The target is a response regulator receiver domain-containing protein from Arcticibacter.

Target sequence: MTKKVVIIERDRDILEVVSYILVDAGYAVSAIGPEDVTLEYIISEKPNLILLDVINISKEGTALCKAIKDNPELGKIPVVALSTHLKPQLIKETCADDVMKKPFDIDELLQIVEEHI

Starting binder sequence: QLSEEEKFEIFKEMLEEAYKKARRAKSIKELKAIIKELKSNVNNDVVKRILREVLKRPANNLKLLKKYLKFIIKSLEEEEDQSEEEKKKKKQ

The two are predicted to dock like this:
Amino acid sequence: MTKKVVIIERDRDILEVVSYILVDAGYAVSAIGPEDVTLEYIISEKPNLILLDVINISKEGTALCKAIKDNPELGKIPVVALSTHLKPQLIKETCADDVMKKPFDIDELLQIVEEHI
Amino acid sequence: QLSEEEKFEIFKEMLEEAYKKARRAKSIKELKAIIKELKSNVNNDVVKRILREVLKRPANNLKLLKKYLKFIIKSLEEEEDQSEEEKKKKKQ
């Protein structure tokens, strides 16, 4: 059965690169910007893992991550944060199941997805 | 001697110039040569490692290689913006 990843990222070029890598590796991928995403969208996609851009640890920067983890239909789905944050461990301590610092190489992306999916 | 900020700006300029050349590349071979030259000239170990891994990829991914270089540039710009925001918060 094909595993599905939902990617939520504001930068279109990053969305395209990550999507290409994951599709090439055999995953189904749904890519969307944070301005278009809703919890109902994510539920309807039925992902096995969520890649979520988390820019900072502010209330606004972590709001979607916390909303996903608090939602009864989504809360058990692994969330891996993508971040350029100087202290990425803080993001993991705040909301996500793991964090990957941008920029990352292809093998780092595939390994963290395989580890959690 | 150059400050850390001046070193970072020179590094960003090297990445942007490499990207401009890469946009005009007509083959994977030409693009890989551009990336190899960039890797030998950058002083950033994380970026060097990433460029090395990109060079290992199969040759049929010309568009991916160009986008990957842009991804590196964008990620560094986001990191710089975050650092400036944190300095601003410290002063308040």
């Amino acid at each position: 059965m094909t595993k599905k990843v939902v990617i939520i990222e504001r930068d279109r070029d990053i969305l395209e690169v990550v999507s290409y890598i994951l599709v090439d590796a055999g995953y189904a991928v749904s890519a969307i910007g944070p301005e278009d995403v809703t919890l109902e969208y994510i539920i309807s996609e039925k992902p096995n893992l969520i890649l979520l851009d988390v820019i900072n640890i502010s209330k606004e920067g972590t709001a979607l991550c916390k909303a996903i983890k608090d939602n009864p239909e989504l809360g058990k789905i692994p969330v891996v944060a993508l971040s350029t944050h100087l202290k990425p461990q803080l993001i993991k301590e705040t909301c996500a199941d793991d964090v990957m610092k941008k920029p990352f190489d292809i093998d780092e992306l595939l390994q963290i997805v395989e580890e959690h999916i | 001697q150059l400050s850390e900020e001046e070193k970072f700006e020179i590094f960003k300029e090297m990445l942007e110039e490499a990207y401009k050349k890469a946009r005009r590349a007509k083959s994977i071979k030409e693009l890989k040569a551009i990336i190899k030259e960039l890797k030998s000239n950058v002083n950033n170990d994380v970026v060097k490692r990433i460029l090395r891994e990109v060079l290992k990829r199969p040759a049929n991914n010309l568009k991916l290689l160009k986008k990957y270089l842009k991804f590196i540039i964008k990620s560094l710009e986001e990191e710089e913006d975050q650092s400036e925001e944190e300095k601003k918060k410290k002063k308040q």

All structures and outcomes here come from computation, with none measured in an assay.

## Round 1: Positions 67 and 78

The binder with tyrosine in place of Lys67 and lysine in place of Glu78 is predicted to bind the target worse. The original residues form salt bridges with the target's Glu16 and Lys102, respectively. The variant has no reliable pose, and either mutation could be responsible.

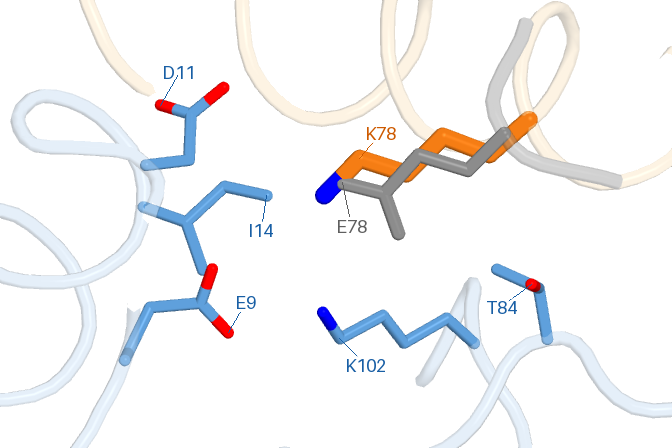
Lysine in place of Glu78 near the target's Glu9, Asp11 and Lys102, with the old side chain gray, the new one orange and target residues blue. Only one of the repeated predictions is pictured each time, with dashes for its possible hydrogen bonds; some don't hold up in repeat predictions, and the text doesn't count them.

## Round 2: Positions 53 and 68

If aspartate in place of Glu53 and leucine in place of Tyr68 are introduced, predicted binding suffers. No dependable pose emerges. Aspartate keeps a negative charge where Glu53 faces the target's Asp105 and Asp107, while leucine cannot reproduce Tyr68's hydrogen bonds to the target backbone at Phe104 and Ile106.

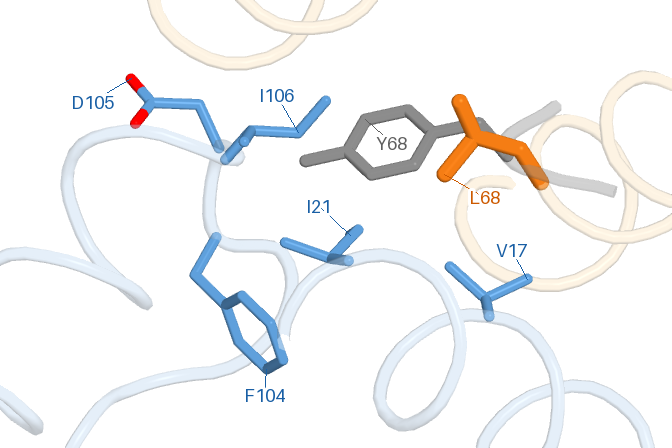
Leucine in place of Tyr68, with the target's Val17, Phe104 and Ile106.

## Round 3: Position 68

The variant with isoleucine in place of Tyr68 is expected to show weaker binding than the running best, still the starting design. Its placement is uncertain. Besides hydrogen bonding, tyrosine rests against the target's Val17, Asp105 and Ile106, and a shorter, purely hydrophobic side chain probably cannot do both jobs.

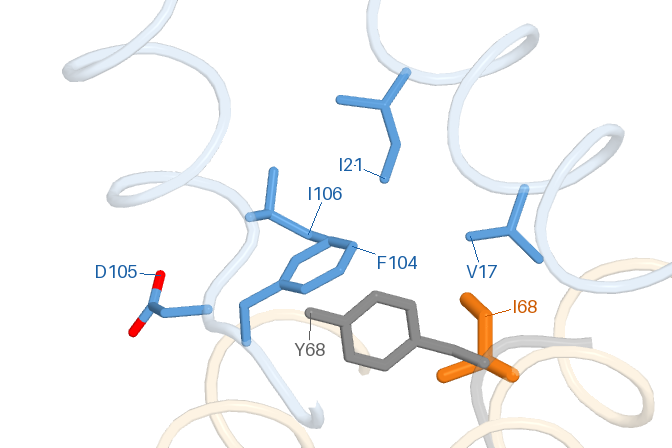
Isoleucine in place of Tyr68, with the target's Val17, Phe104 and Ile106.

## Round 4: Positions 53 and 83

The variant with threonine in place of Glu53 and glutamate in place of Ser83 is predicted to bind better. Threonine still touches the target's Asp105 but brings no negative charge to that acidic patch, plausibly easing repulsion. Glu83 meets the target's Leu86, which serine only grazed. Either could help, and both enter the running best.

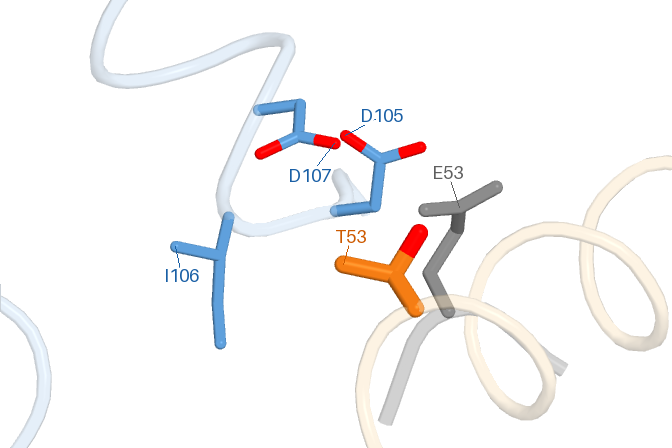
Threonine in place of Glu53, with the target's Asp105, Ile106 and Asp107.

## Round 5: Position 76

With phenylalanine in place of Leu76, the predicted verdict is improvement. Both residues lie against the target's Pro103. Aromatic rings often stack well on proline, which may explain the gain, although no new partner appears. Phe76 is kept.

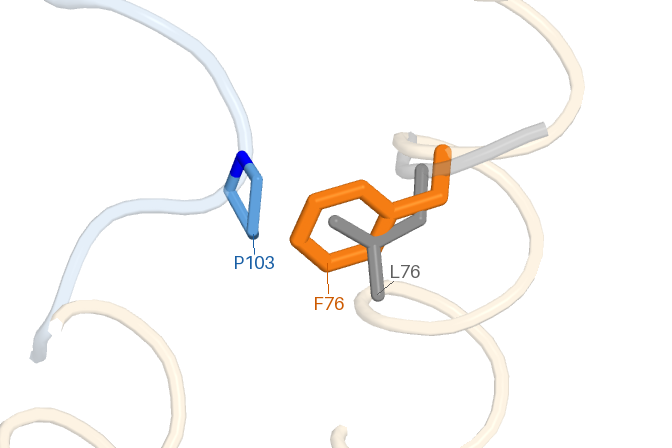
Phenylalanine in place of Leu76, with the target's Pro103.

## Round 6: Positions 50 and 79

Methionine in place of Ile50, with isoleucine in place of Glu79, is expected to bind more strongly than the running best. Flexible methionine covers the same target loop, Pro103 to Asp105. Position 79 trades contact with the target's Leu86 and a salt bridge to Lys101 for packing against Thr84. The binder's Thr53 also gains a hydrogen bond to Asp105. Both mutations carry forward, their contributions unresolved.

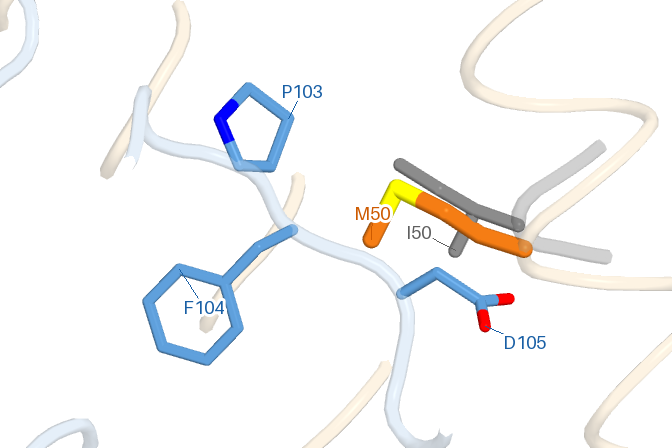
Methionine in place of Ile50, with the target's Pro103, Phe104 and Asp105.

## Round 7: Positions 75 and 82

The variant with arginine in place of Ser75 and lysine in place of Gln82 is predicted to bind far worse. It lacks a credible pose. Small Ser75 sits against the target's Lys102 and Pro103, where arginine could bring crowding and repulsion. Lysine may also disrupt Gln82's hydrogen bonds to the target's Thr84 and the backbone of Ile55 and His85.

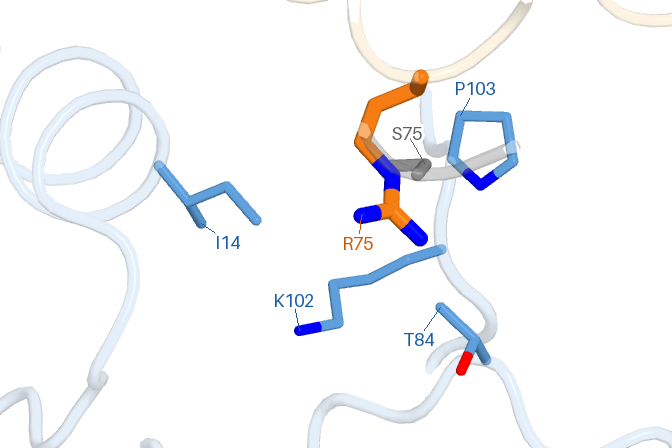
Arginine in place of Ser75, with the target's Thr84, Lys102 and Pro103.

## Round 8: Position 71

If serine is introduced in place of Phe71, predicted binding improves. Phenylalanine touches the target's Ile14 and Lys102 through Phe104, whereas serine touches Ile14 and Val17. The binder's Tyr68 gains packing against Val17 and Phe104, so removing the bulky ring may let this neighbor settle more snugly. Ser71 joins the running best.

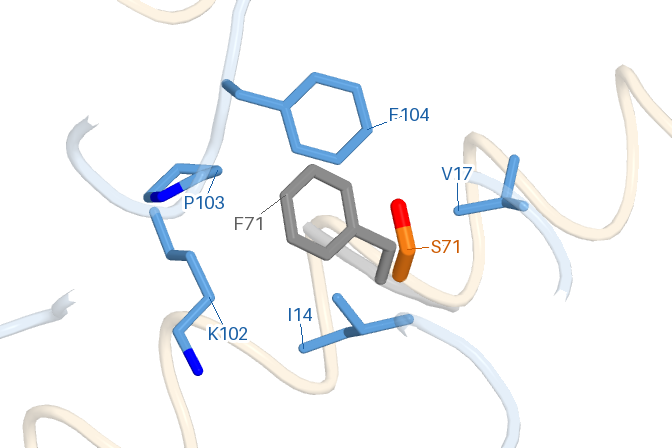
Serine in place of Phe71, with the target's Ile14, Val17 and Phe104.

## Round 9: Positions 58 and 61

The variant with leucine in place of Pro58 and lysine in place of Asn61 is expected to show much weaker binding than the running best. It cannot be placed with confidence. Of these binder loop residues, Asn61 hydrogen bonds to the target's Tyr20, while Pro58 has no lasting target contact but may hold the loop in shape.

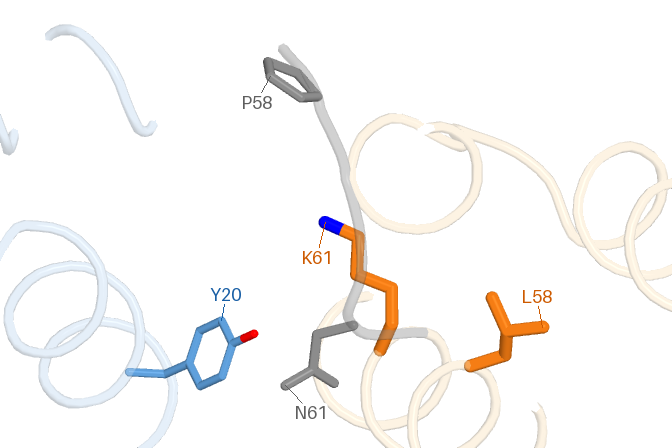
Leucine in place of Pro58 and lysine in place of Asn61, with the target's Tyr20.

## Round 10: Position 50

The variant with tryptophan in place of Met50 is predicted to bind far worse. It retains contact with the target's Pro103 and Asp105 but loses Phe104. The broad, rigid ring probably follows this loop less well than isoleucine or methionine does.

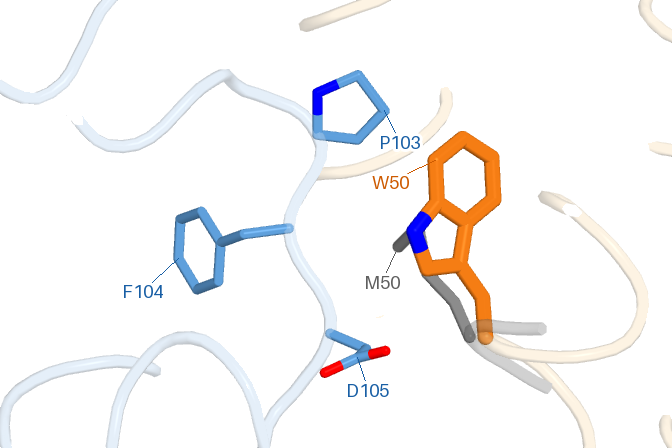
Tryptophan in place of Met50, with the target's Pro103, Phe104 and Asp105.

## Round 11: Positions 54 and 72

With isoleucine in place of Val54 and leucine in place of Ile72, the predicted verdict is impairment. Position 54 now reaches the target's Ile106 more fully, but position 72 nearly loses Pro103. That loss may outweigh the gain, though neither mutation is tested alone.

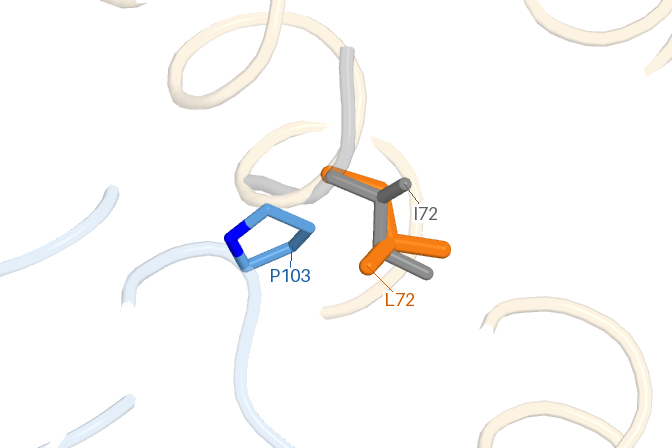
Leucine in place of Ile72, with the target's Pro103.

## Round 12: Position 61

Lysine in place of Asn61, by itself, is expected to give binding on par with the running best. It stays against the target's Tyr20, exchanging a hydrogen bond there for a salt bridge to Asp24. This points to losing Pro58, alone or in combination, as the problem in round 9. Asn61 stays.

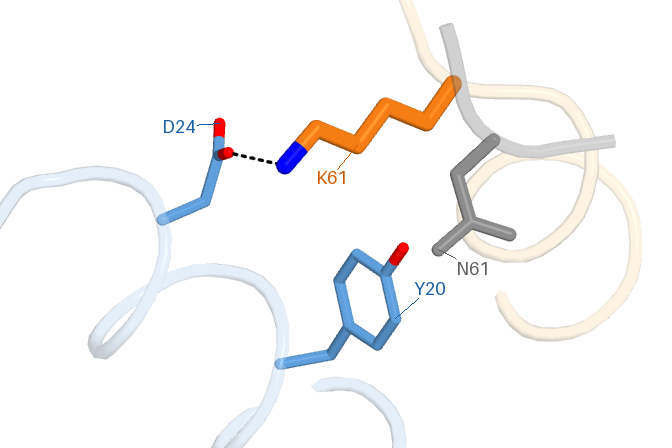
Lysine in place of Asn61, with the target's Tyr20 and Asp24.

## Round 13: Positions 54 and 83

The variant with proline in place of Val54 and serine in place of Glu83 is predicted to bind far worse. Neither original residue has much target contact by now, yet the binder's Thr53 loses the target's Asp107, and Tyr68 loses Phe104. Proline may distort the binder's third helix, though serine's share is unknown.

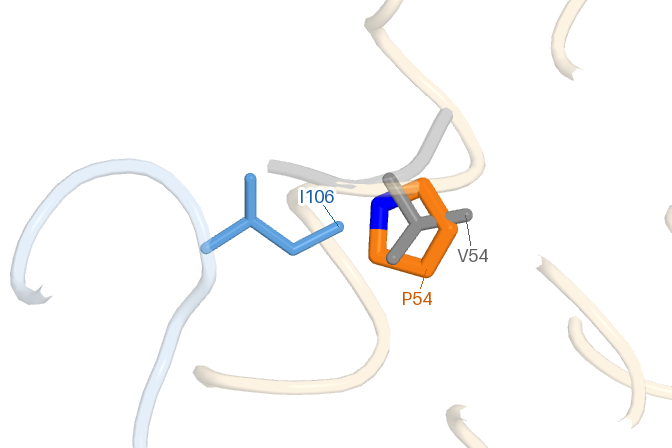
Proline in place of Val54, with the target's Ile106.

## Round 14: Positions 50 and 61

If glutamine is introduced in place of both Met50 and Asn61, predicted binding falls sharply. Gln50 keeps its target neighbors and adds a hydrogen bond to Pro103's backbone. Gln61 still hydrogen bonds to the target's Tyr20 but no longer packs against it. The contacts explain little, although burying a polar amide at position 50 could be costly.

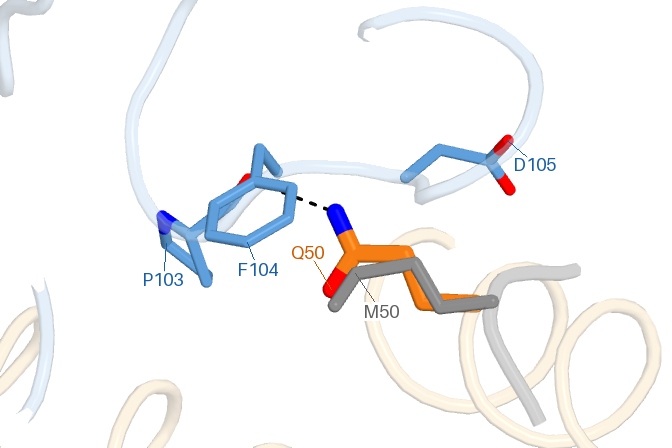
Glutamine in place of Met50, with the target's Pro103, Phe104 and Asp105.

## Round 15: Position 49

The variant with asparagine in place of Arg49 is expected to bind about as well as the running best. Arginine began with a salt bridge to the target's Glu108, but now only brushes it and Asp105. Asparagine just grazes Asp105, so little seems to be at stake. Arg49 remains.

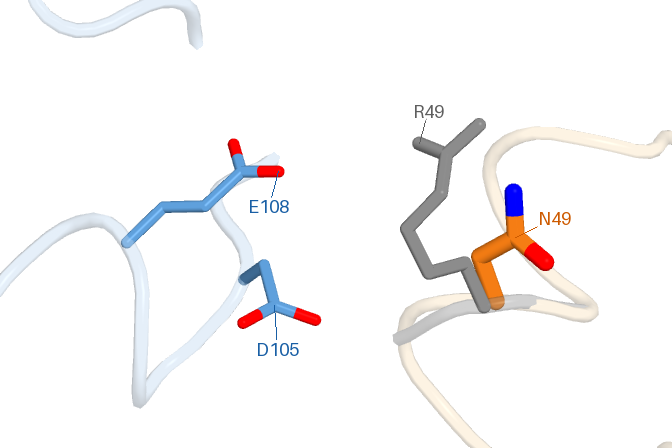
Asparagine in place of Arg49, with the target's Asp105 and Glu108.

## Round 16: Position 68

The variant with arginine in place of Tyr68 is predicted to bind far worse. As with leucine and isoleucine here, no convincing pose results. Arginine can donate hydrogen bonds, but its charged tip probably suits the target's hydrophobic Val17, Phe104 and Ile106 poorly.

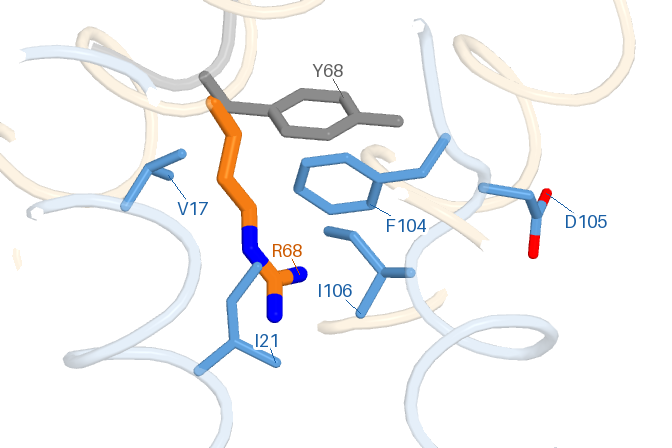
Arginine in place of Tyr68, laid onto the earlier design's pose, with the target's Val17, Phe104 and Ile106.

## Round 17: Position 57

With isoleucine in place of Arg57, the predicted verdict is a large impairment. Contact with the target's Ile106 survives, but the salt bridge to Asp107 disappears, as does the binder's Thr53 contact there. A positive charge seems valuable beside this acidic stretch.

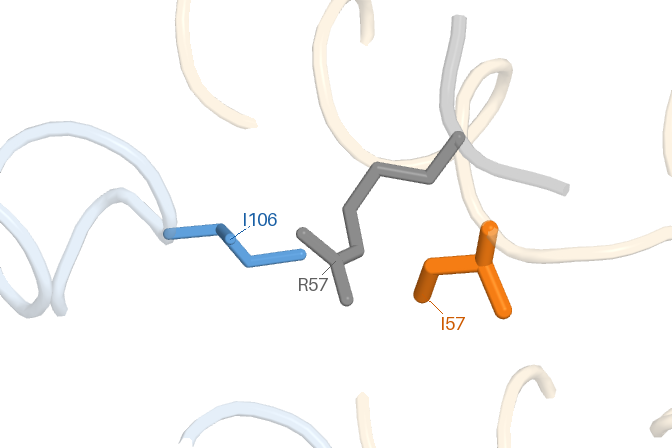
Isoleucine in place of Arg57 near the target's Ile106, with the old binder laid onto the new pose.

## Round 18: Position 67

Glycine in place of Lys67 is expected to give binding comparable to the running best. The salt bridge to the target's Glu16 goes, but the binder's Lys63 forms one instead, perhaps compensating. The binder's Arg57 also switches from Asp107 to the target's Asp24. Lys67 is retained.

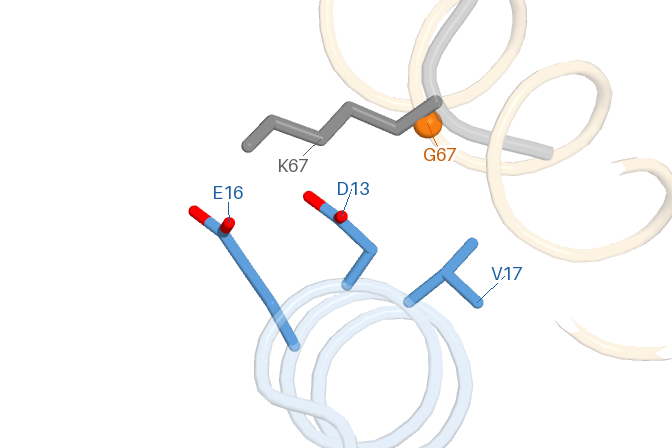
Glycine in place of Lys67, with the target's Asp13, Glu16 and Val17.

## What the predictions favor

The overall best comes from round 8 and carries Met50, Thr53, Ser71, Phe76, Ile79 and Glu83. It has a confidently modelled interface and is predicted to bind far better than the starting design.

Final binder sequence: QLSEEEKFEIFKEMLEEAYKKARRAKSIKELKAIIKELKSNVNNDVVKRMLRTVLKRPANNLKLLKKYLKSIIKSFEEIEDQEEEEKKKKKQ

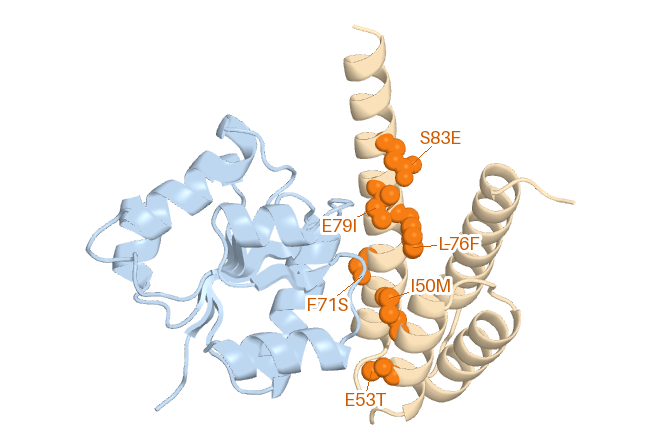
The final complex, with the target pale blue, the binder pale orange and side chains that differ from the start as orange spheres.

At the target's hydrophobic patch of Ile14, Val17, Phe104 and Ile106, the predictions favor tyrosine at binder position 68, for packing and a backbone hydrogen bond, with small serine beside it at 71. Around the target's Pro103, they favor methionine at 50, isoleucine at 72 and phenylalanine at 76.

Beside the target's Asp105 and Asp107, the favored design offers neutral threonine at 53 and positive arginine at 57. Its Lys70 and Lys74, never varied, pair with the target's Asp13 and Asp11, while Glu78 pairs with Lys102, and Ile79 and Gln82 meet Thr84. Positions 49, 61 and 67 tolerate some change.

The predictions argue most directly against replacing Tyr68, removing the charge at 57 or putting tryptophan at 50. Paired mutations also suggest avoiding proline at 54, glutamine at 50, the loss of Pro58 and new positive charges at 75, 78 or 82.